The target is an SCP2 sterol-binding domain-containing protein from Actinomycetota.

Target sequence: MPNPFLSDAWLDDAQKLGEEAPTPTGAAADLVLNIKIQDAPDGPKELNMQAGKFGRGLVDSAPTTVTIPYDVAKAMFIDGNPQAAMQAFMAGQIKVEGDMTKLMAMQSAGGPTPEQAAFQQKLKDITA

Starting minibinder sequence: SRSEKLLRALAAFLLFLPYLRPFYRENPPAELKRFFRELTGEEYNEEGEEELSEEEKMERFAQQFLQARIRKVERELDNQ

Backbone model:
């Protein structure tokens, strides 16, 4: 039963899906991010990502915060719309703050693994 | 500061790369050049690309896109 992106029901479903996702290796395994989503229909959202898994709320241990508008986040993470991502990047709508060292260490990574692509598709499948 | 804003642009670019790669692969060269001009206001420089692999061409596209963003940031800082 699909739900609106980042609604409470969506977050419940996405978190259950994430429990089955493969654990990342290398630099991604050490990545801890806070994620702020602006302008969501039911108010701003605060999330964290640790080792490729999302959770609700900000965590004090995250050295890095990424801030993205709701429509941009949906276009990037759910719709897979590269033009929207390019537009948002050029407009400066993707903001990164804090310690960027771990993100820079990931720059040599290839594209998504088949497991990561499958997980992204599952997130799309649960989204209205 | 200037350095902080440029570093933020680089960090955002690293998050953006996974979206740029499929865009590059899914579009023919004429469309890539058109989108580059529309989004950046600059002309894509394809000089010398005929000798490059597709991976190398994609990296050049990504690099020029980053440089266009950096020039935009620098113009904004210079106007303050």
């Amino acid at each position: 039963m699909p739900n609106p992106f980042l609604s409470d029901a969506w977050l419940d479903d996405a978190q259950k899906l994430g429990e089955e996702a493969p654990t990342p290796t290398g630099a991604a395994a050490d990545l801890v991010l806070n994620i702020k989503i602006q302008d969501a229909p039911d108010g701003p959202k605060e999330l964290n990502m640790q080792a490729g898994k999302f959770g609700r709320g900000l965590v004090d241990s995250a050295p890095t915060t990424v801030t993205i508008p709701y429509d941009v986040a949906k276009a990037m993470f759910i719709d897979g719309n590269p033009q929207a991502a390019m537009q948002a990047f050029m407009a400066g709508q993707i903001k990164v703050e804090g310690d960027m060292t771990k993100l820079m260490a990931m720059q040599s990574a290839g594209g998504p693994t088949p497991e990561q692509a499958a997980f992204q598709q599952k997130l799309k499948d649960i989204t209205a | 500061s200037r350095s902080e804003k440029l570093l933020r642009a680089l960090a955002a670019f690293l998050l953006f790369l996974p979206y740029l790669r499929p865009f590059y692969r899914e579009n023919p060269p004429a469309e890539l050049k058109r989108f580059f001009r529309e989004l950046t206001g600059e002309e894509y420089n394809e000089e010398g690309e005929e000798e490059l692999s597709e991976e190398e061409k994609m990296e050049r596209f990504a690099q020029q896109f980053l440089q266009a963003r950096i020039r935009k940031v620098e113009r904004e800082l210079d106007n303050q």

All structures and outcomes described here are computed predictions, and none comes from an experiment.

## Round 1: F35->P

The F35->P variant is predicted to lose much of its affinity relative to the starting binder, our first reference. In the binder's second helix, F35 rests against target Q83. Proline removes both the ring and a backbone NH, which probably disturbs the helix, and the variant cannot be placed reliably on the target. The reference keeps F35.

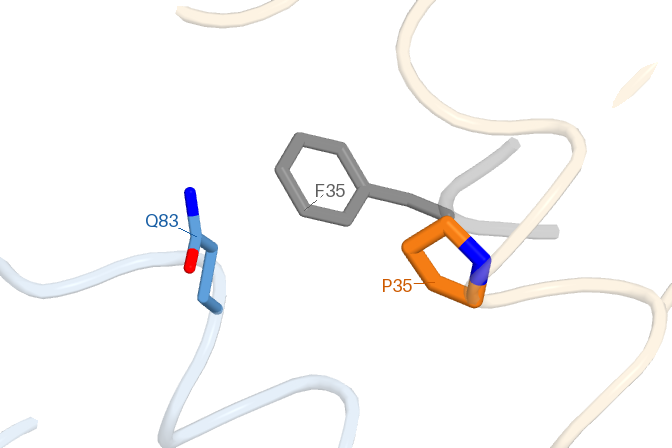
F35->P near target Q83, with the variant overlaid on the reference pose, the old side chain in gray, the new one in orange and the target residue in blue. Throughout, dashed lines are the polar contacts of just the one model drawn; the text follows the consensus of the predictions, so the two can differ.

## Round 2: A12->I

The A12->I mutation is expected to leave the binder about as able to bind as the reference. A12, in the first helix, touches target F89 and I94, and isoleucine also reaches V96. Other contacts come and go: binder R8 gains a hydrogen bond to the target's V96 backbone, for example, while binder A11 and L15 lose target V96 and V66, respectively. These shifts may cancel, and A12 stays.

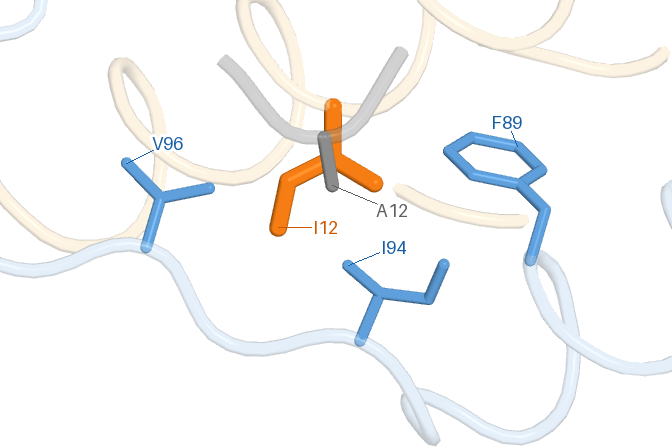
A12->I beside target F89, I94 and V96.

## Round 3: A12->T

Given A12->T, the model would expect essentially unaltered binding. Threonine meets target F89 and I94, just as alanine does, with some reshuffling of nearby contacts. The position seems to accept a branched side chain without profiting from it, so the reference stands.

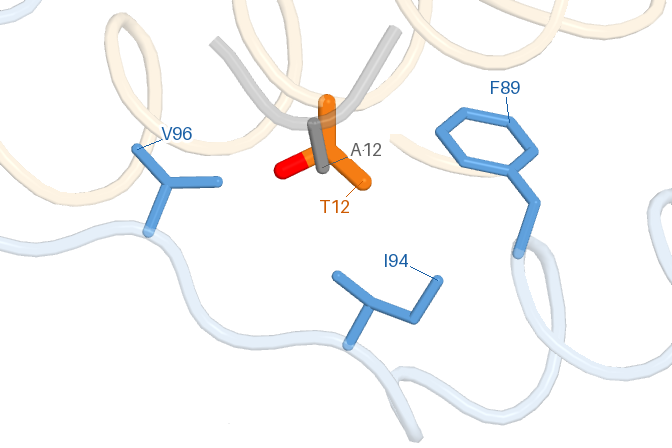
A12->T with target F89, I94 and V96.

## Round 4: K72->R

The K72->R variant is predicted to keep roughly the reference's affinity. From the binder's third helix, either side chain donates a hydrogen bond to the backbone of target M90. Arginine also leans against that methionine, to no evident benefit, and is not adopted.

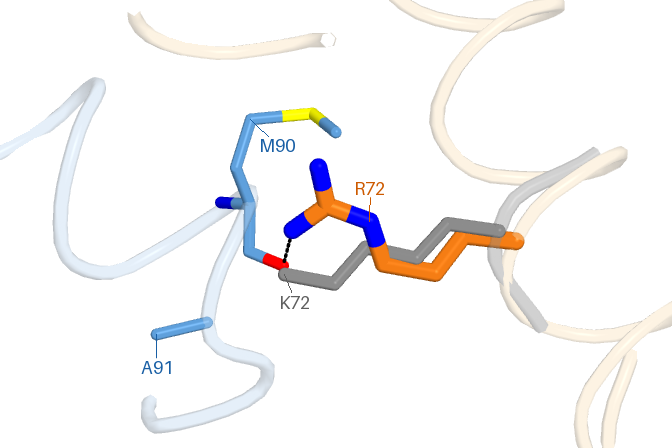
K72->R near target M90 and A91.

## Round 5: A11->L

The A11->L mutation is expected to leave the binder far less able to bind. The methyl group of A11, on the first helix, fits against target V96 and M100, whereas the leucine variant has no dependable bound structure. The likely reason is that the space is too tight for a larger side chain. Alanine stays.

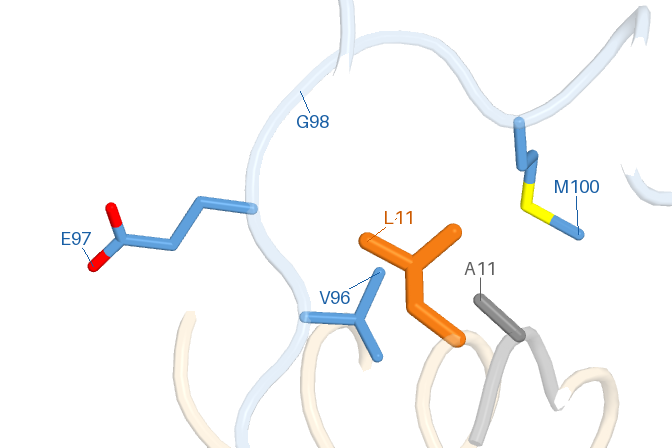
A11->L among target V96, E97, G98 and M100.

## Round 6: F65->N

Given F65->N, the model would expect greatly diminished binding. F65, in the third helix, covers target M86, F89 and M90, and with asparagine no convincing complex emerges. A polar amide may be a poor partner for this nonpolar patch, though one variant cannot separate the cost of adding it from that of removing the ring. The reference is unchanged.

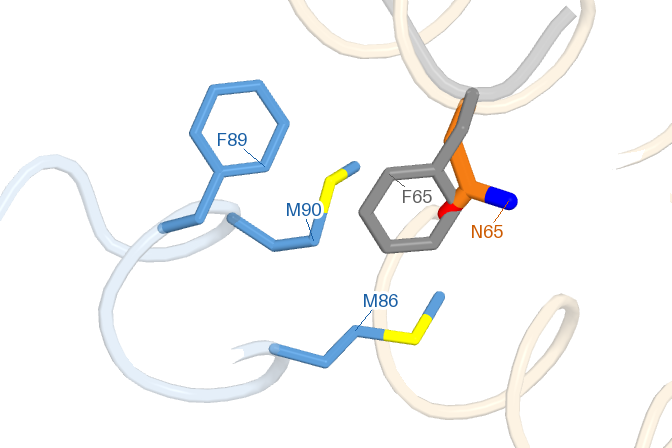
F65->N facing target M86, F89 and M90.

## Round 7: F65->S

The F65->S variant is predicted to hold about the same affinity as the reference. Serine only grazes the three target residues that phenylalanine covers. Meanwhile, binder P22 and E26 pick up target P82, and binder F35 loses target Q83. The ring thus appears dispensable, and polarity alone cannot explain the asparagine result. Serine is not carried forward.

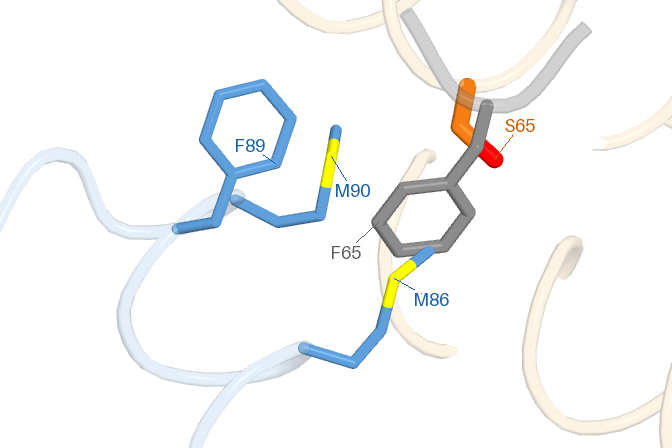
F65->S with target M86, F89 and M90.

## Round 8: R21->K

The R21->K mutation is expected to leave binding ability much as it is. R21, in the first helix, only brushes target A109 and G110, and lysine makes no lasting contact. Elsewhere, binder R8 gains a salt bridge to target E97, while binder F61 loses target M86. Exchanging positive residues at the rim plausibly matters little, and R21 remains.

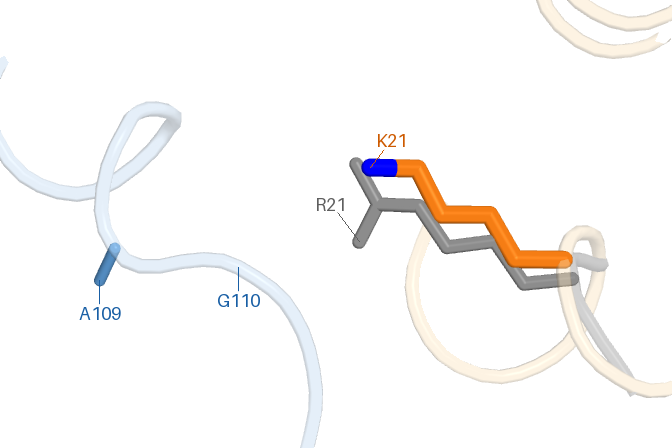
R21->K near target A109 and G110.

## Round 9: A9->G

Given A9->G, the model would expect diminished binding. Both residues scarcely reach target F89, and a new hydrogen bond from binder R69 to that residue's backbone does not explain a loss. Glycine's flexibility may instead destabilize the first helix, which carries much of the interface. A9 is kept.

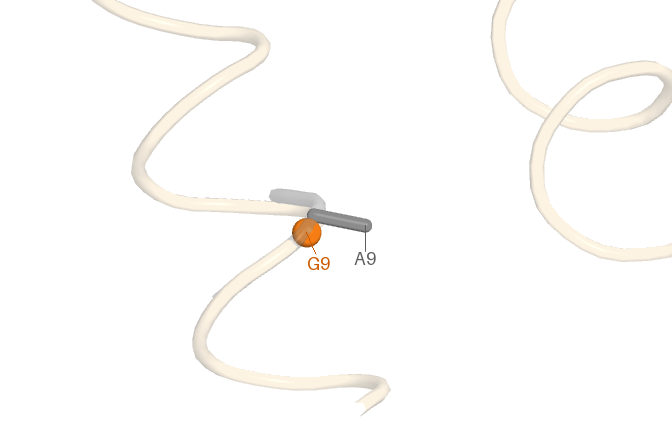
A9->G, with no target residue close enough to be drawn.

## Round 10: F65->M

The F65->M variant is predicted to retain about the reference's affinity. Methionine, flexible and nonpolar, keeps target M86 and M90 but gives up F89. With phenylalanine, serine and methionine all comparable, the penalty seems particular to asparagine, for reasons the contacts do not reveal. F65 stays.

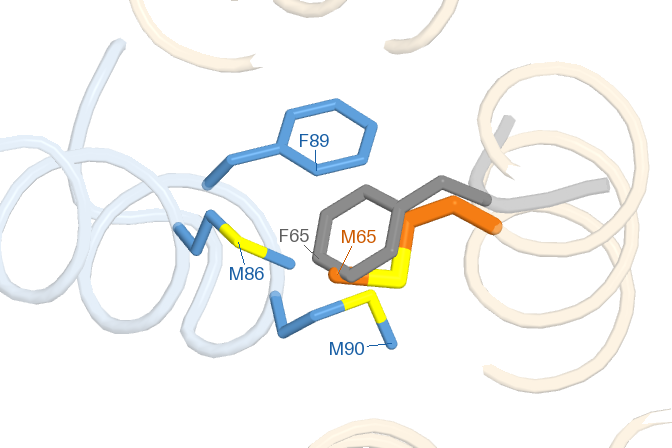
F65->M beside target M86, F89 and M90.

## Round 11: R69->Y

The R69->Y mutation is expected to leave the binder much less able to bind. R69, in the third helix, lies along target F89 and M90 and donates a hydrogen bond to the M90 backbone. A rigid tyrosine probably cannot reproduce that combination of reach and bonding, and the variant's placement is uncertain. Arginine is retained.

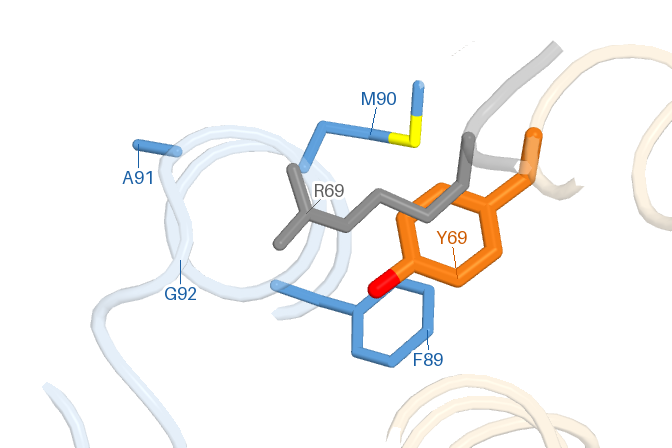
R69->Y near target F89, M90, A91 and G92.

## Round 12: L39->F

Given L39->F, the model would expect little change in binding. L39, on the second helix, contacts target M86 and Q87. Phenylalanine keeps both and adds target Q83, while binder F61 loses target M86. There seems to be room for a ring but no net reward, so L39 remains.

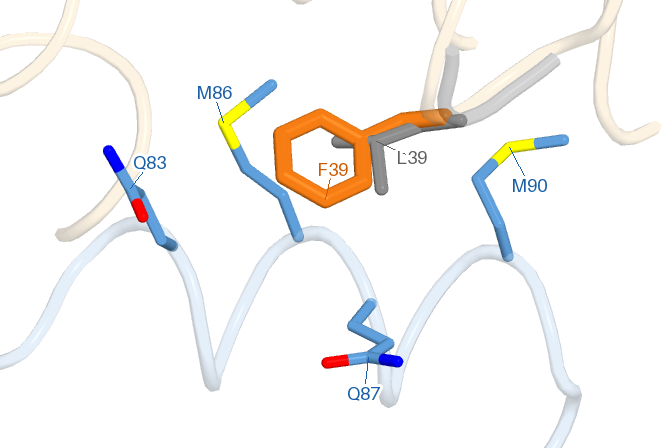
L39->F with target Q83, M86, Q87 and M90.

## Round 13: L14->V

The L14->V variant is predicted to gain affinity. Leucine at this first-helix position meets target M104 and Q107, and valine, although smaller, adds L103 and M106. Binder R21 also forms a hydrogen bond to the backbone of target A109. The shorter side chain may let the binder settle closer to this target helix. This variant becomes the reference.

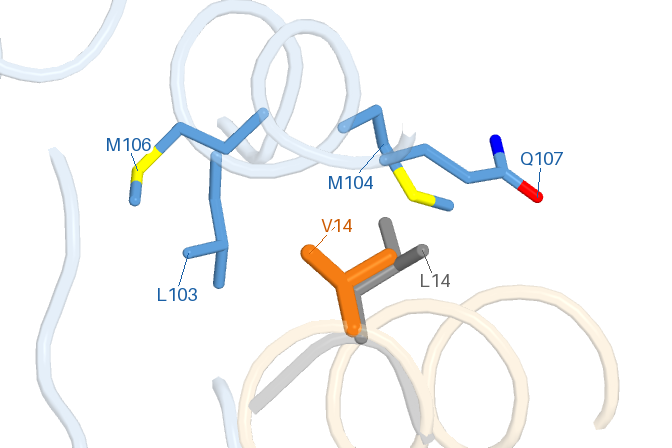
L14->V against target L103, M104, M106 and Q107.

## Round 14: A9->D

The A9->D mutation is expected to leave the binder less able to bind than the new reference. Aspartate, like alanine, hardly touches target F89, so the contacts offer no explanation. Aspartate and glycine both form helices less readily than alanine, which suggests a structural role for this position. A9 stays.

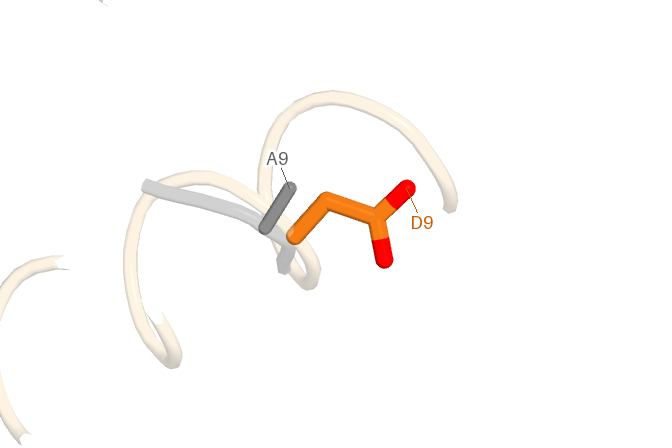
A9->D, with no target residue near enough to appear.

## Round 15: F13->V

Given F13->V, the model would expect sharply diminished binding. The ring of binder F13, in the first helix, sits against target F89, and the valine variant yields no trustworthy bound arrangement. Valine may be too short to maintain that contact or to support the binder's own packing. The reference keeps F13.

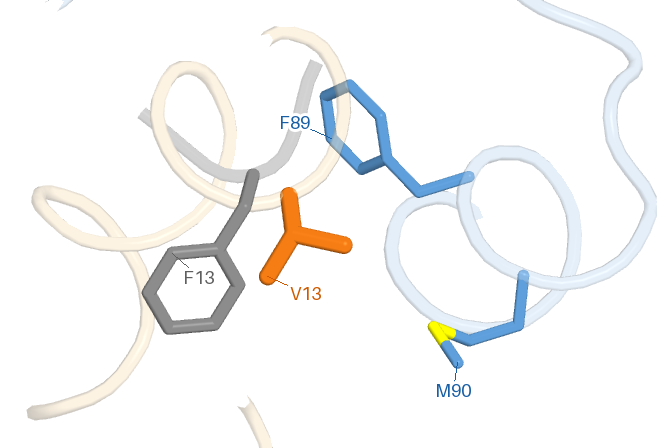
F13->V near target F89 and M90.

## Round 16: F13->Y

The F13->Y variant is predicted to keep approximately the same affinity. Tyrosine preserves the contact with target F89, and binder Y19 gains one with target P82. Set beside valine, this suggests that a large aromatic side chain matters here and that the hydroxyl adds little. The reference does not change.

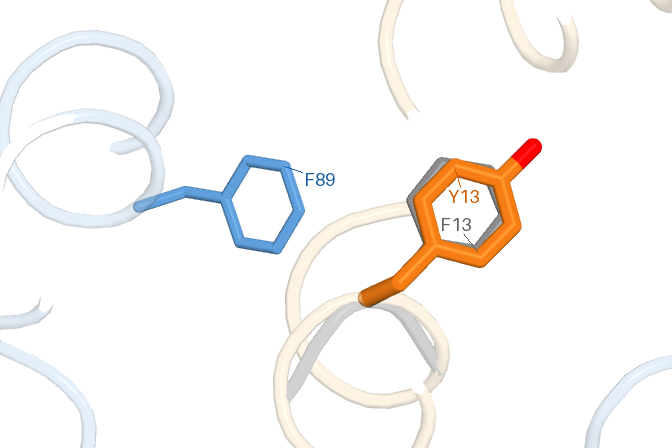
F13->Y beside target F89.

## Round 17: L10->R

The L10->R mutation is expected to leave the binder better able to bind. L10, in the first helix, presses on target M104, which arginine only skims, so direct contacts do not account for the gain. One possibility is that a charged residue suits a partly exposed edge better than leucine does. R10 joins V14 in the reference.

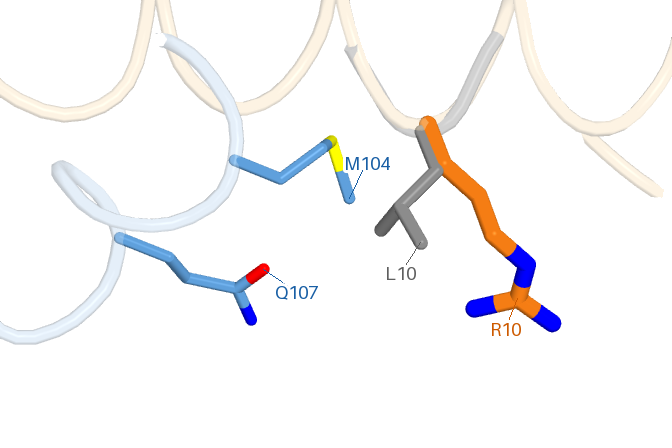
L10->R near target M104 and Q107.

## Round 18: K72->R

Given K72->R on this updated reference, the model would expect largely unaltered binding. Lysine and arginine again make the same kind of hydrogen bond to the backbone of target M90. They appear interchangeable in both backgrounds, and K72 stays.

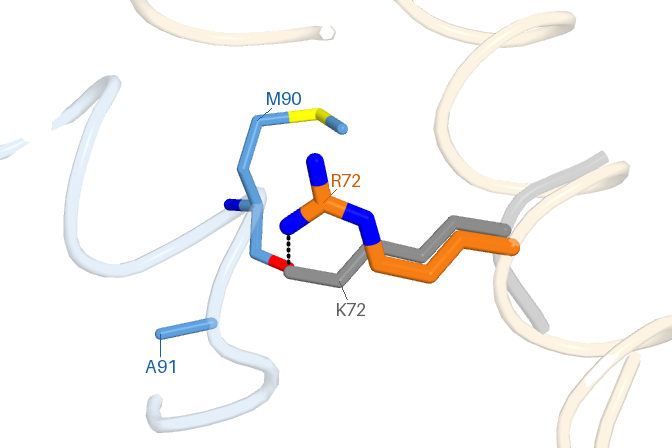
K72->R with target M90 and A91.

## Round 19: F16->V

The F16->V variant is predicted to gain a great deal of affinity. In the reference, F16 on the first helix contacts target M86 and F89, and valine keeps both while adding A85. Binder Y19 gains target G80, although binder F23 loses target Q83 and M86, and binder F65 loses target F89. A compact side chain may seat the helix more comfortably, outweighing those losses. V16 is carried forward.

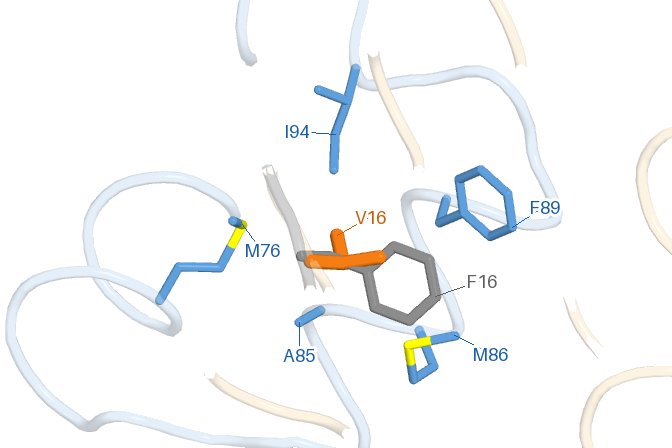
F16->V among target M76, A85, M86, F89 and I94.

## What this target wants from a binder

The best-ranked design combines L10->R, L14->V and F16->V, and it is predicted to bind far better than the starting binder.

Final sequence: SRSEKLLRARAAFVLVLPYLRPFYRENPPAELKRFFRELTGEEYNEEGEEELSEEEKMERFAQQFLQARIRKVERELDNQ

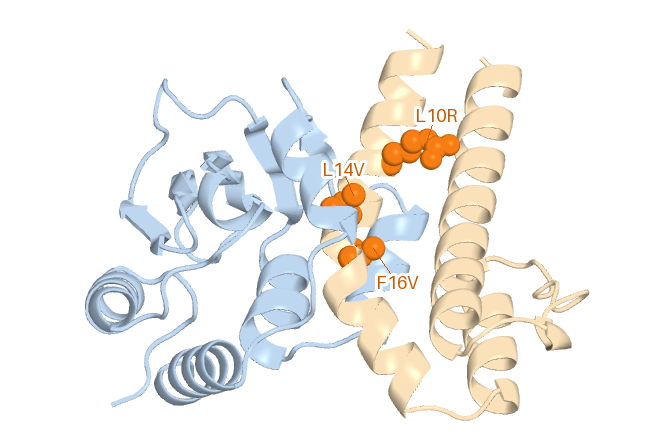
The whole final complex, with the target in pale blue, the binder in pale orange and the side chains that differ from the start as orange spheres.

The predictions favor a mostly nonpolar first helix with compact side chains where it meets the target. That means alanine at binder position 11 against target V96 and M100, valine at 14 against target L103, M104, M106 and Q107, and valine at 16 against target A85, M86 and F89. On the same helix they favor an aromatic ring at 13 beside target F89, alanine at 9, and arginine over leucine at 10.

Hydrogen bonds to the target's backbone complete the modelled interface: binder Y19 reaches target M76, binder R21 reaches target Q107, and binder R69 and K72 reach target M90. The predictions favor keeping binder R69 and F35, though each is compared with only one alternative, while positions 12, 21, 39, 65 and 72 allow some variation.

They disfavor leucine at 11, valine at 13, tyrosine at 69, asparagine at 65, and the poor helix formers proline at 35 and glycine or aspartate at 9. Overall, close fit appears to count for more than added hydrophobic bulk.